# Editing a nanobody against a mycobacterial ANTAR domain protein

The binder covered a mostly helical surface on an ANTAR domain-containing protein from Mycolicibacterium. Alanine, valine, leucine and phenylalanine side chains formed a hydrophobic strip there, bordered by charged and polar residues.

Target sequence: MRNDWNPARSDPVFEDAVARARTLHLAEGVLVGLRRCAPENAIAELVSVAGAAGLSTSAVARELVTLVSGAANQGVESAARTVVHEQWGGLIGQGTPVQADNT

Starting nanobody: QVQLVESGGGLVQAGASLRLSCAASGSISGIEIIGPGWYRQAPGKQRELVAAIDAFDDSTNYADSVKGRFTISRDRAKNMVYLQMNSLKPEDTAVYYCNFIFLYGGVGFRSWGQGTQVTVSS

A model of the two together, with the target as the first chain:
């Protein structure tokens, strides 16, 4: 063991809950920046998009953060990834200044 | 600090049902509730997750040993969480703890109840 602490102090449920909440709030901030909207509108959009697609809000939030952070070369498809690309893919491209190769 | 109070435990025969309740009270200003759940600890064993609810979409997670028999639910307005336990077995004998996970200023915290004893006789 790396430490003398009790293995039962390892708490994946707690760590997962905190991580999901932080990811949701990161996605909220992403949408505030992309849409220049009030934070409550960003949360409402996340919830609405996830609900309409029958997906968890945390899954949609995680994929949005993943897409914006430049992890575009991941090989795993998911319903959440598809929804995020369809819903916000155009905004993410427009949110990055791209001057050189406009065709 | 949030206080959690469990109720509904007791001694029952195998095959019976029990419903556990947990009430959250205390100061909740600026605190986001992100994870209600139930845990249990049998004598000489480690505490284990029984059931949890995701705060944002209400999706549920159950230990394999209780799937199909136990149901977690919540009342958001009353800050209550419930555990309906059906088809109880002697193996379900444990102290059951309610737990809320909170987020305050970006930092996560747990709060635990005192526990309620569930004893299932064969």
């Amino acid at each position: 063991m790396r430490n003398d602490w009790n293995p039962a102090r390892s708490d994946p449920v707690f760590e997962d809950a905190v991580a999901r909440a932080r990811t949701l709030h990161l996605a909220e901030g992403v949408l505030v920046g992309l849409r220049r909207c009030a934070p409550e509108n960003a949360i409402a959009e996340l919830v609405s998009v996830a609900g309409a697609a029958g997906l968890s809000t945390s899954a949609v939030a995680r994929e949005l953060v993943t897409l914006v952070s430049g992890a575009a070369n991941q090989g795993v498809e998911s319903a959440a990834r598809t929804v995020v690309h369809e819903q916000w893919g155009g905004l993410i491209g427009q949110g990055t200044p791209v001057q050189a190769d406009n065709t | 600090q949030v206080q959690l109070v469990e109720s509904g435990g007791g001694l029952v025969q195998a095959g019976a049902s029990l419903r556990l309740s947990c009430a959250a009270s205390g100061s909740i200003s600026g605190i986001e509730i992100i994870g209600p759940g139930w845990y249990r600890q049998a004598p000489g064993k480690q505490r284990e997750l029984v059931a949890a609810i995701d705060a944002f979409d209400d999706s549920t997670n159950y230990a394999d040993s209780v799937k199909g028999r136990f149901t977690i639910s919540r009342d958001r307005a009353k800050n209550m969480v419930y555990l309906q336990m059906n088809s109880l077995k002697p193996e379900d004998t444990a102290v059951y703890y309610c737990n809320f996970i909170f987020l305050y200023g970006g930092v996560g915290f747990r709060s635990w109840g005192q526990g309620t004893q569930v004893t299932v006789s064969s």

All structures and effects here came from computer prediction, without experimental confirmation. Numbering runs sequentially along each chain and follows no antibody scheme.

In the starting model, the binder's Ile34, Leu49, Phe56 and Ile101 lay along the strip, while its Glu32, Asp54 and Arg110 met the target's His25, Arg20 and Asp11, respectively. Each candidate was made from the best design so far, called the current lead, and compared with it. Edits always refer to binder residues.

## 1. Position 56

With tyrosine in place of Phe56, predicted affinity for the target improved. This CDR2 ring stayed against the target's Ala21 and Leu24 and added a hydrogen bond to its His25. Tyrosine probably suited this border because it offered a hydroxyl without giving up hydrophobic contact. The candidate became the current lead.

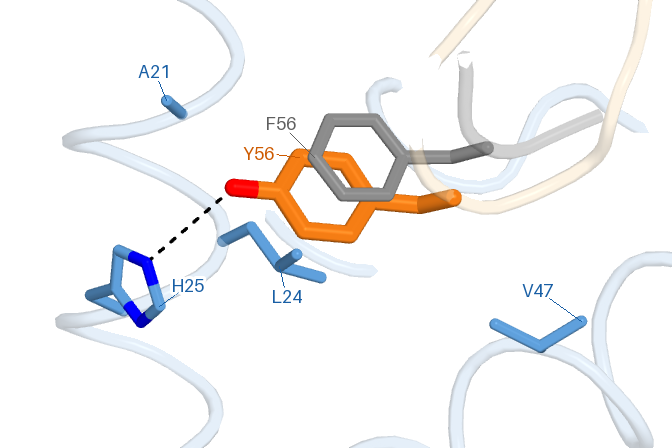
Tyrosine in place of Phe56, with the old side chain gray, the new one orange, and the target's Ala21, Leu24, His25 and Val47 blue. These views use one predicted model apiece and draw its polar contacts as dashes; the discussion ignores those that don't recur across predictions.

## 2. Positions 57, 101 and 106

For serine in place of Asp57, valine in place of Ile101 and glutamine in place of Gly106, the prediction was a loss of affinity. In CDR2, Asp57 had hydrogen-bonded to the target's Thr57, whereas serine made no lasting contact. In CDR3, the shorter valine kept the target's Phe14 but lost Ala17, and Gln106 made a backbone hydrogen bond to the target's Arg22. Either shortened side chain could have been responsible. None of the edits was kept.

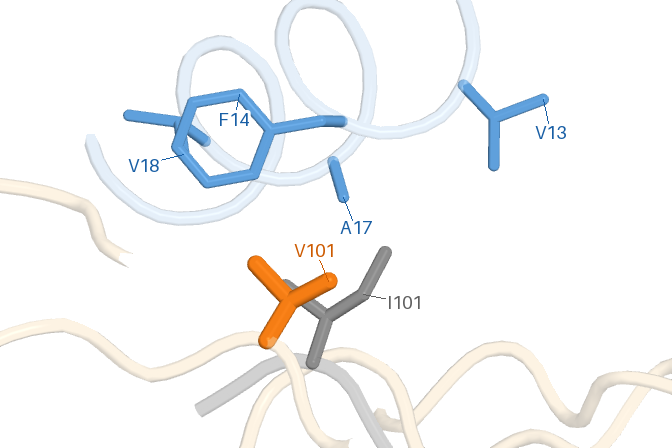
Valine in place of Ile101, beside the target's Val13, Phe14, Ala17 and Val18.

## 3. Positions 102, 109 and 110

Tyrosine in place of Phe102, glutamate in place of Phe109 and glutamine in place of Arg110 were together predicted to be favorable for binding. Within CDR3, position 102 still had no persistent target contact, and 109 still only grazed the target's Phe14. Gln110 stayed against Phe14 but gave up the salt bridge to the target's Asp11. These contacts did not explain the gain. All three edits passed into the current lead.

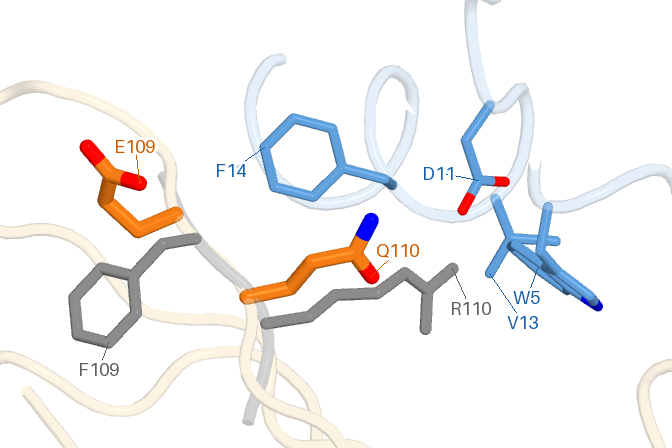
Glutamine in place of Arg110 and glutamate in place of Phe109, with the target's Trp5, Asp11, Val13 and Phe14.

## 4. Position 35

With glutamine in place of Gly35, computed affinity rose relative to the current lead. The CDR1 glycine had made no stable contact, while glutamine reached the target's Ala17 and hydrogen-bonded to its Arg20. Filling unused space over the helix plausibly helped, even though the binder's Arg47 and Trp112 lost contact with the target's Trp5. This edit was carried forward.

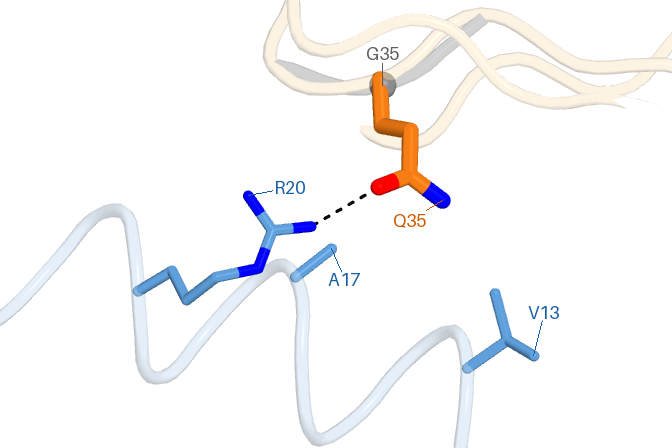
Glutamine in place of Gly35, near the target's Val13, Ala17 and Arg20.

## 5. Positions 32, 101 and 108

For arginine in place of Glu32, tyrosine in place of Ile101 and leucine in place of Gly108, predicted binding was sharply down. No reliable bound arrangement emerged, so new contacts could not be read. In the lead, Glu32 had hydrogen-bonded to the target's His25, Ile101 had rested on its Val13, Phe14 and Ala17, and Gly108 had skimmed its Phe14 and Val18. Crowding and the charge reversal were both possible causes. The lead stood.

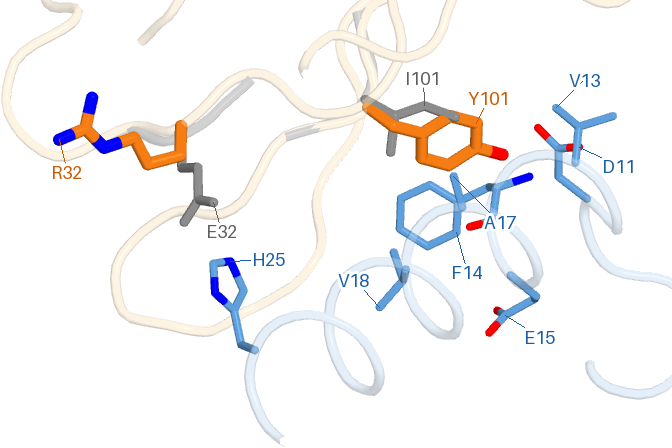
Tyrosine in place of Ile101 and arginine in place of Glu32, laid onto the earlier design's pose, with target residues including Phe14, Ala17 and His25.

## 6. Positions 35, 56 and 109

With leucine in place of Gln35, proline in place of Tyr56 and tyrosine in place of Glu109, modelled binding deteriorated. Leucine kept the target's Ala17 but could not hydrogen-bond to Arg20. Proline touched the target's Leu24 and Thr57, abandoning Ala21 and His25, while Tyr109 remained peripheral. The binder shifted, gaining contacts from its Asp57 to the target's Thr57 backbone and from its Leu103 to Val18. Losing the ring at 56 was a plausible but unisolated cause, and the edits were dropped.

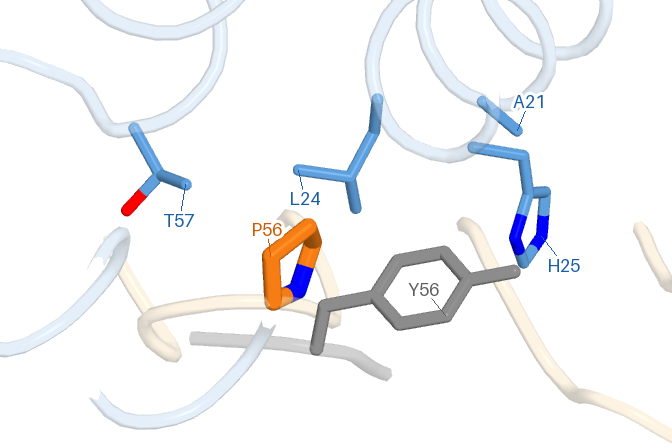
Proline in place of Tyr56, with the target's Ala21, Leu24, His25 and Thr57.

## 7. Position 101

Predicted affinity was greatly reduced by tryptophan in place of Ile101. Of the target's Val13, Phe14 and Ala17, the larger residue retained only Phe14. The binder moved, its Tyr56 losing the hydrogen bond to His25 and its Asp57 leaving the target's Val47. New hydrogen bonds from the binder's Tyr39 to Asp11 and its Asp57 to the Thr57 backbone evidently did not compensate. The indole seemed too bulky for this site, and isoleucine stayed.

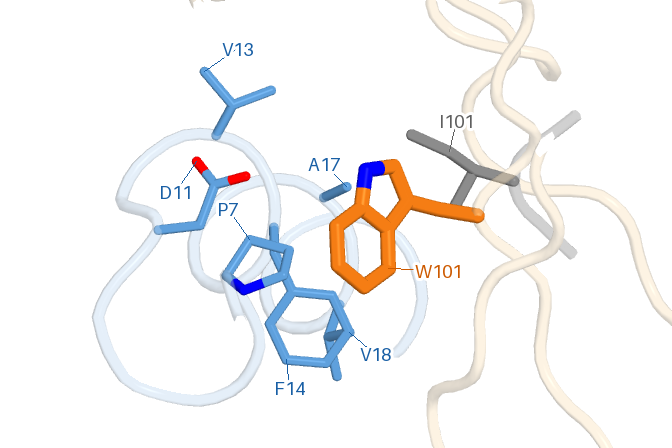
Tryptophan in place of Ile101, among target residues including Val13, Phe14, Ala17 and Val18.

## 8. Position 108

For arginine in place of Gly108, the computed outcome was a large loss of affinity. The complex could not be modelled with confidence. Glycine had lain just against the target's Phe14 and Val18, so a long, charged side chain probably found neither room nor a suitable environment there. The lead kept its glycine.

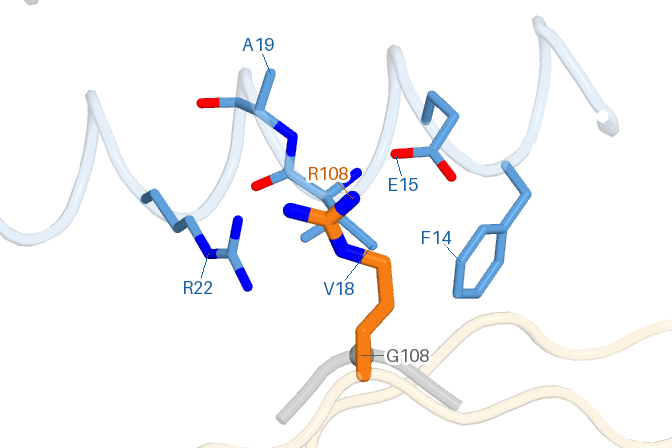
Arginine in place of Gly108, laid onto the earlier design's pose, near target residues including Phe14, Val18 and Arg22.

## 9. Position 109

Tyrosine in place of Glu109 was predicted to be neutral for binding and was not adopted. Both side chains merely brushed the target's Phe14, suggesting a position at the margin of the interface. This also pointed to positions 35 or 56 as the source of the loss in candidate 6.

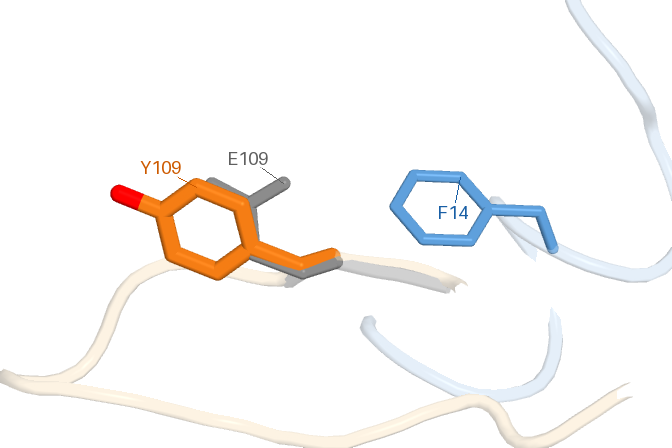
Tyrosine in place of Glu109, with the target's Phe14.

## 10. Position 110

With arginine in place of Gln110, modelled affinity was neither appreciably raised nor lowered. Arginine kept the target's Phe14, added Trp5 and restored the salt bridge to Asp11. Charge pairs near solvent often gain little, because both partners must shed water. The result suggested that removing this arginine had not by itself driven the gain in candidate 3. Glutamine stayed.

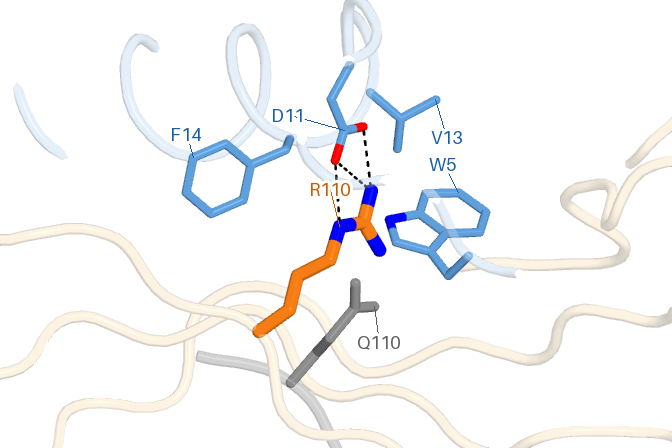
Arginine in place of Gln110, with the target's Trp5, Asp11, Val13 and Phe14.

## 11. Position 35

For tyrosine in place of Gln35, predicted binding was essentially flat. The ring kept the target's Ala17 and traded the hydrogen bond to Arg20 for contact with Val13. That bond therefore seemed replaceable, provided the side chain covered enough of the helix. The lead did not change.

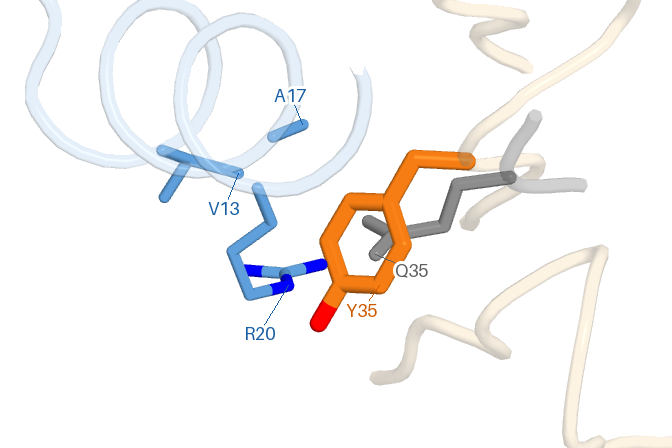
Tyrosine in place of Gln35, with the target's Val13, Ala17 and Arg20.

## 12. Positions 35, 54 and 110

With glutamate in place of Gln35, glutamine in place of Asp54 and methionine in place of Gln110, predicted binding weakened. The salt bridge to the target's Arg20 passed from position 54 to Glu35, with Gln54 keeping a hydrogen bond. Met110 lay against the target's Phe14 as glutamine had. The unedited binder residue Tyr56 lost Ala21 and its bond to His25, and touched the target's Thr57 instead. That disturbance may have mattered, but it could not be traced to one edit. The candidate was set aside.

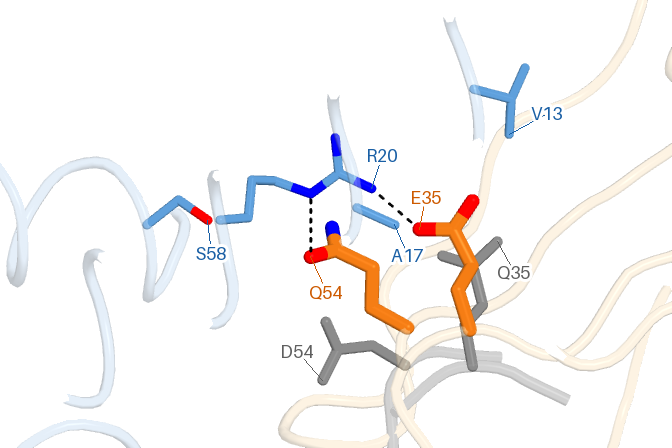
Glutamate in place of Gln35 and glutamine in place of Asp54, with the target's Val13, Ala17, Arg20 and Ser58.

## 13. Position 108

Alanine in place of Gly108 left computed affinity about unchanged. Its methyl group settled against the target's Phe14 and Val18, but the binder's Ile34 lost Val18 and its Ile101 lost Val13. The site apparently had room for a small side chain, though only at the expense of nearby contacts. Glycine was retained.

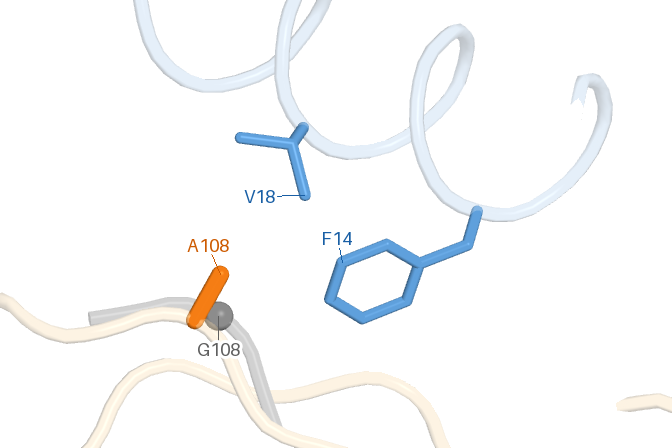
Alanine in place of Gly108, beside the target's Phe14 and Val18.

## 14. Position 54

For tyrosine in place of Asp54, the prediction was no clear change in affinity. This CDR2 position exchanged its salt bridge with the target's Arg20 for packing against the same residue. Aromatic rings can lie favorably along arginine, which may explain why the charge was dispensable. The lead kept aspartate.

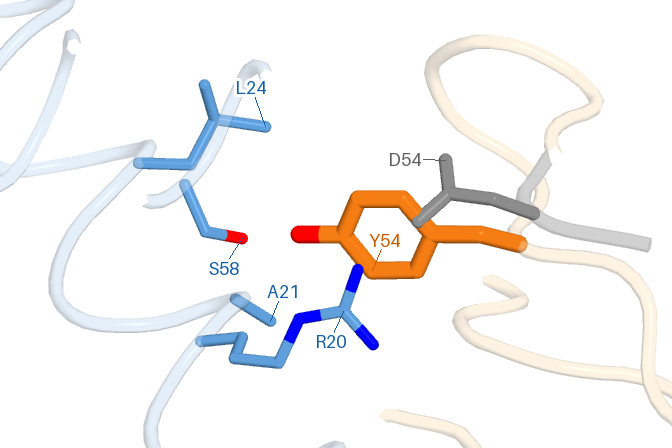
Tyrosine in place of Asp54, with the target's Arg20, Ala21, Leu24 and Ser58.

## 15. Position 56

Glutamate in place of Tyr56 was computed to be unfavorable for binding. It touched the target's Leu24 and Val47 but lost Ala21 and the hydrogen bond to His25, while the binder's Asp57 gained a bond to the target's Thr57 backbone. A carboxylate was probably a poor substitute for a ring on this largely nonpolar patch. Tyrosine stayed.

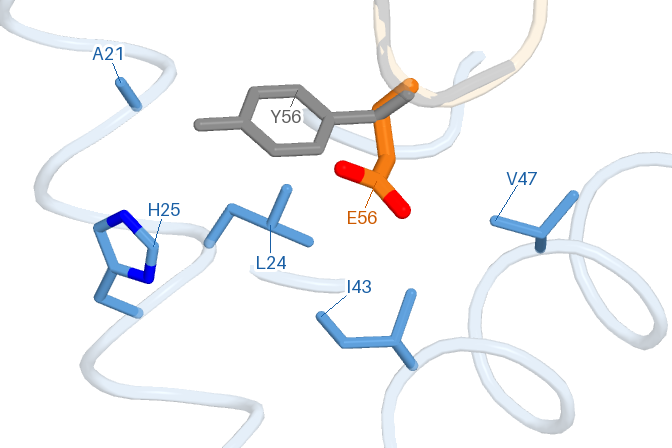
Glutamate in place of Tyr56, with the target's Ala21, Leu24, His25, Ile43 and Val47.

## 16. Position 106

With threonine in place of Gly106, predicted affinity remained close to that of the current lead. A faint contact with the target's Arg22 became a backbone hydrogen bond. Such a bond needs no particular side chain, and here it seemed to add little. The edit was not taken forward.

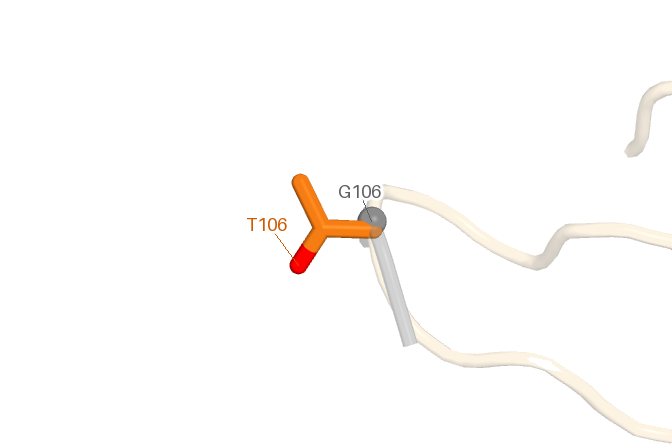
Threonine in place of Gly106, with no target residue close enough to be drawn.

## 17. Position 109

For phenylalanine in place of Glu109, modelled binding was level, and the lead was kept. The original ring, like glutamate and tyrosine, made only glancing contact with the target's Phe14. With the separate reversals at 109 and 110 both neutral, the gain in candidate 3 might have come from the binder's Tyr102 or from the combination, but Tyr102 was never tested alone.

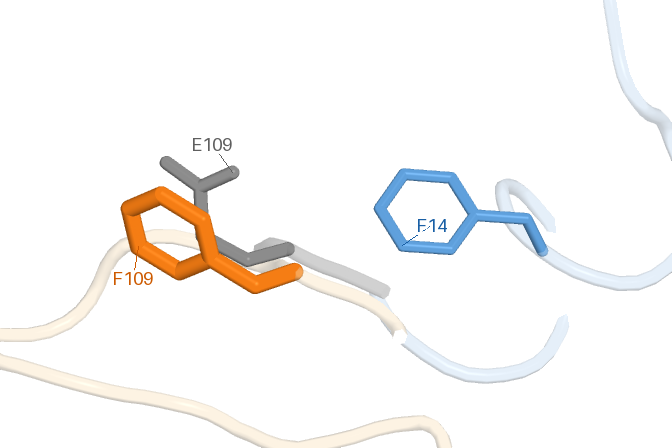
Phenylalanine in place of Glu109, with the target's Phe14.

## 18. Positions 32, 57 and 108

With glycine in place of Glu32, asparagine in place of Asp57 and alanine in place of Gly108, predicted binding deteriorated severely. Gly32 lost the hydrogen bond to the target's His25, although the binder's Tyr56 now leaned on that residue. Asn57 only grazed the target's Val47 and Thr57, without aspartate's hydrogen bond. Ala108 touched the target's Val18, and the binder's Ile34 and Ile101 again lost Val18 and Val13. Since alanine alone had been neutral, suspicion fell on position 32, position 57 or both. The edits were discarded.

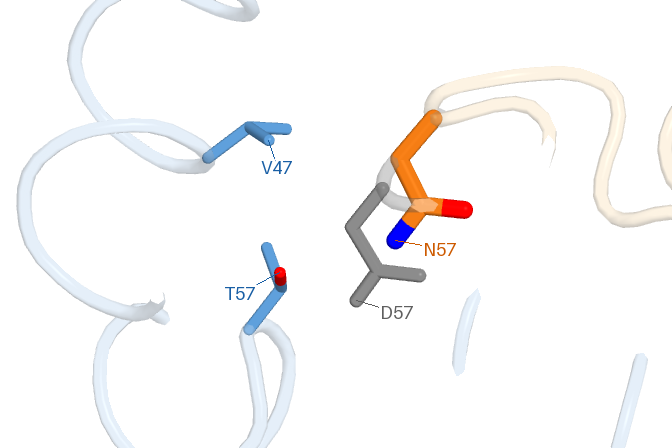
Asparagine in place of Asp57, with the target's Val47 and Thr57.

## 19. Position 106

Expected affinity was about unchanged with glutamine in place of Gly106. Like threonine, it made a backbone hydrogen bond to the target's Arg22 without evident benefit, and it was not adopted. This suggested that the loss in candidate 2 had arisen at positions 57 or 101.

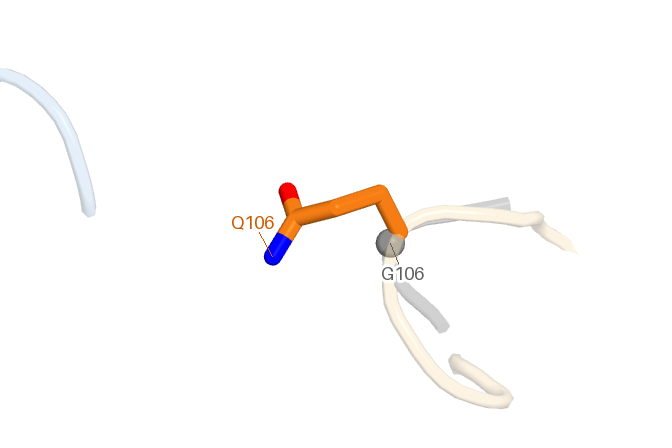
Glutamine in place of Gly106, with no target residue near enough to be drawn.

## The resulting design

Candidate 4 was the best overall, carrying Gln35, Tyr56, Tyr102, Glu109 and Gln110. Its predicted binding was far better than that of the starting nanobody, with moderate confidence in the modelled interface.

Final sequence: QVQLVESGGGLVQAGASLRLSCAASGSISGIEIIQPGWYRQAPGKQRELVAAIDAYDDSTNYADSVKGRFTISRDRAKNMVYLQMNSLKPEDTAVYYCNFIYLYGGVGEQSWGQGTQVTVSS

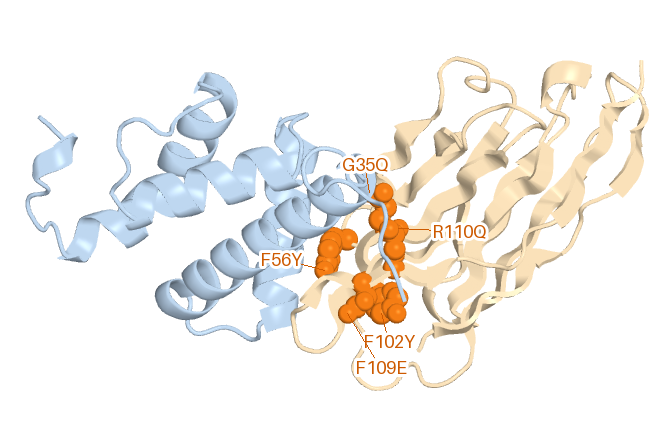
The whole final complex, with the target pale blue, the binder pale orange and side chains that differ from the start as orange spheres.

## What the predictions favored

The predictions favored close, hydrophobic coverage of the target's Val13, Phe14, Ala17, Val18, Ala21 and Leu24. The binder's Ile34 and framework Leu49 supplied part of it and were never varied. Position 101 did best with medium-sized, aliphatic isoleucine, and 108 with glycine or alanine. Tyrosine suited 56, where it combined packing with a hydrogen bond to the target's His25. At 35, glutamine or tyrosine reaching the target's Ala17 served about equally.

At the rim, the predictions supported keeping the binder's Glu32 against the target's His25 and its Asp57 against the target's Thr57, although both were changed only in combinations. The salt bridges from binder positions 54 and 110 appeared replaceable, and 106 and 109 tolerated the substitutions tried alone. The changes to avoid, by these predictions, were bulk at 101 or 108 and loss of the aromatic ring at 56.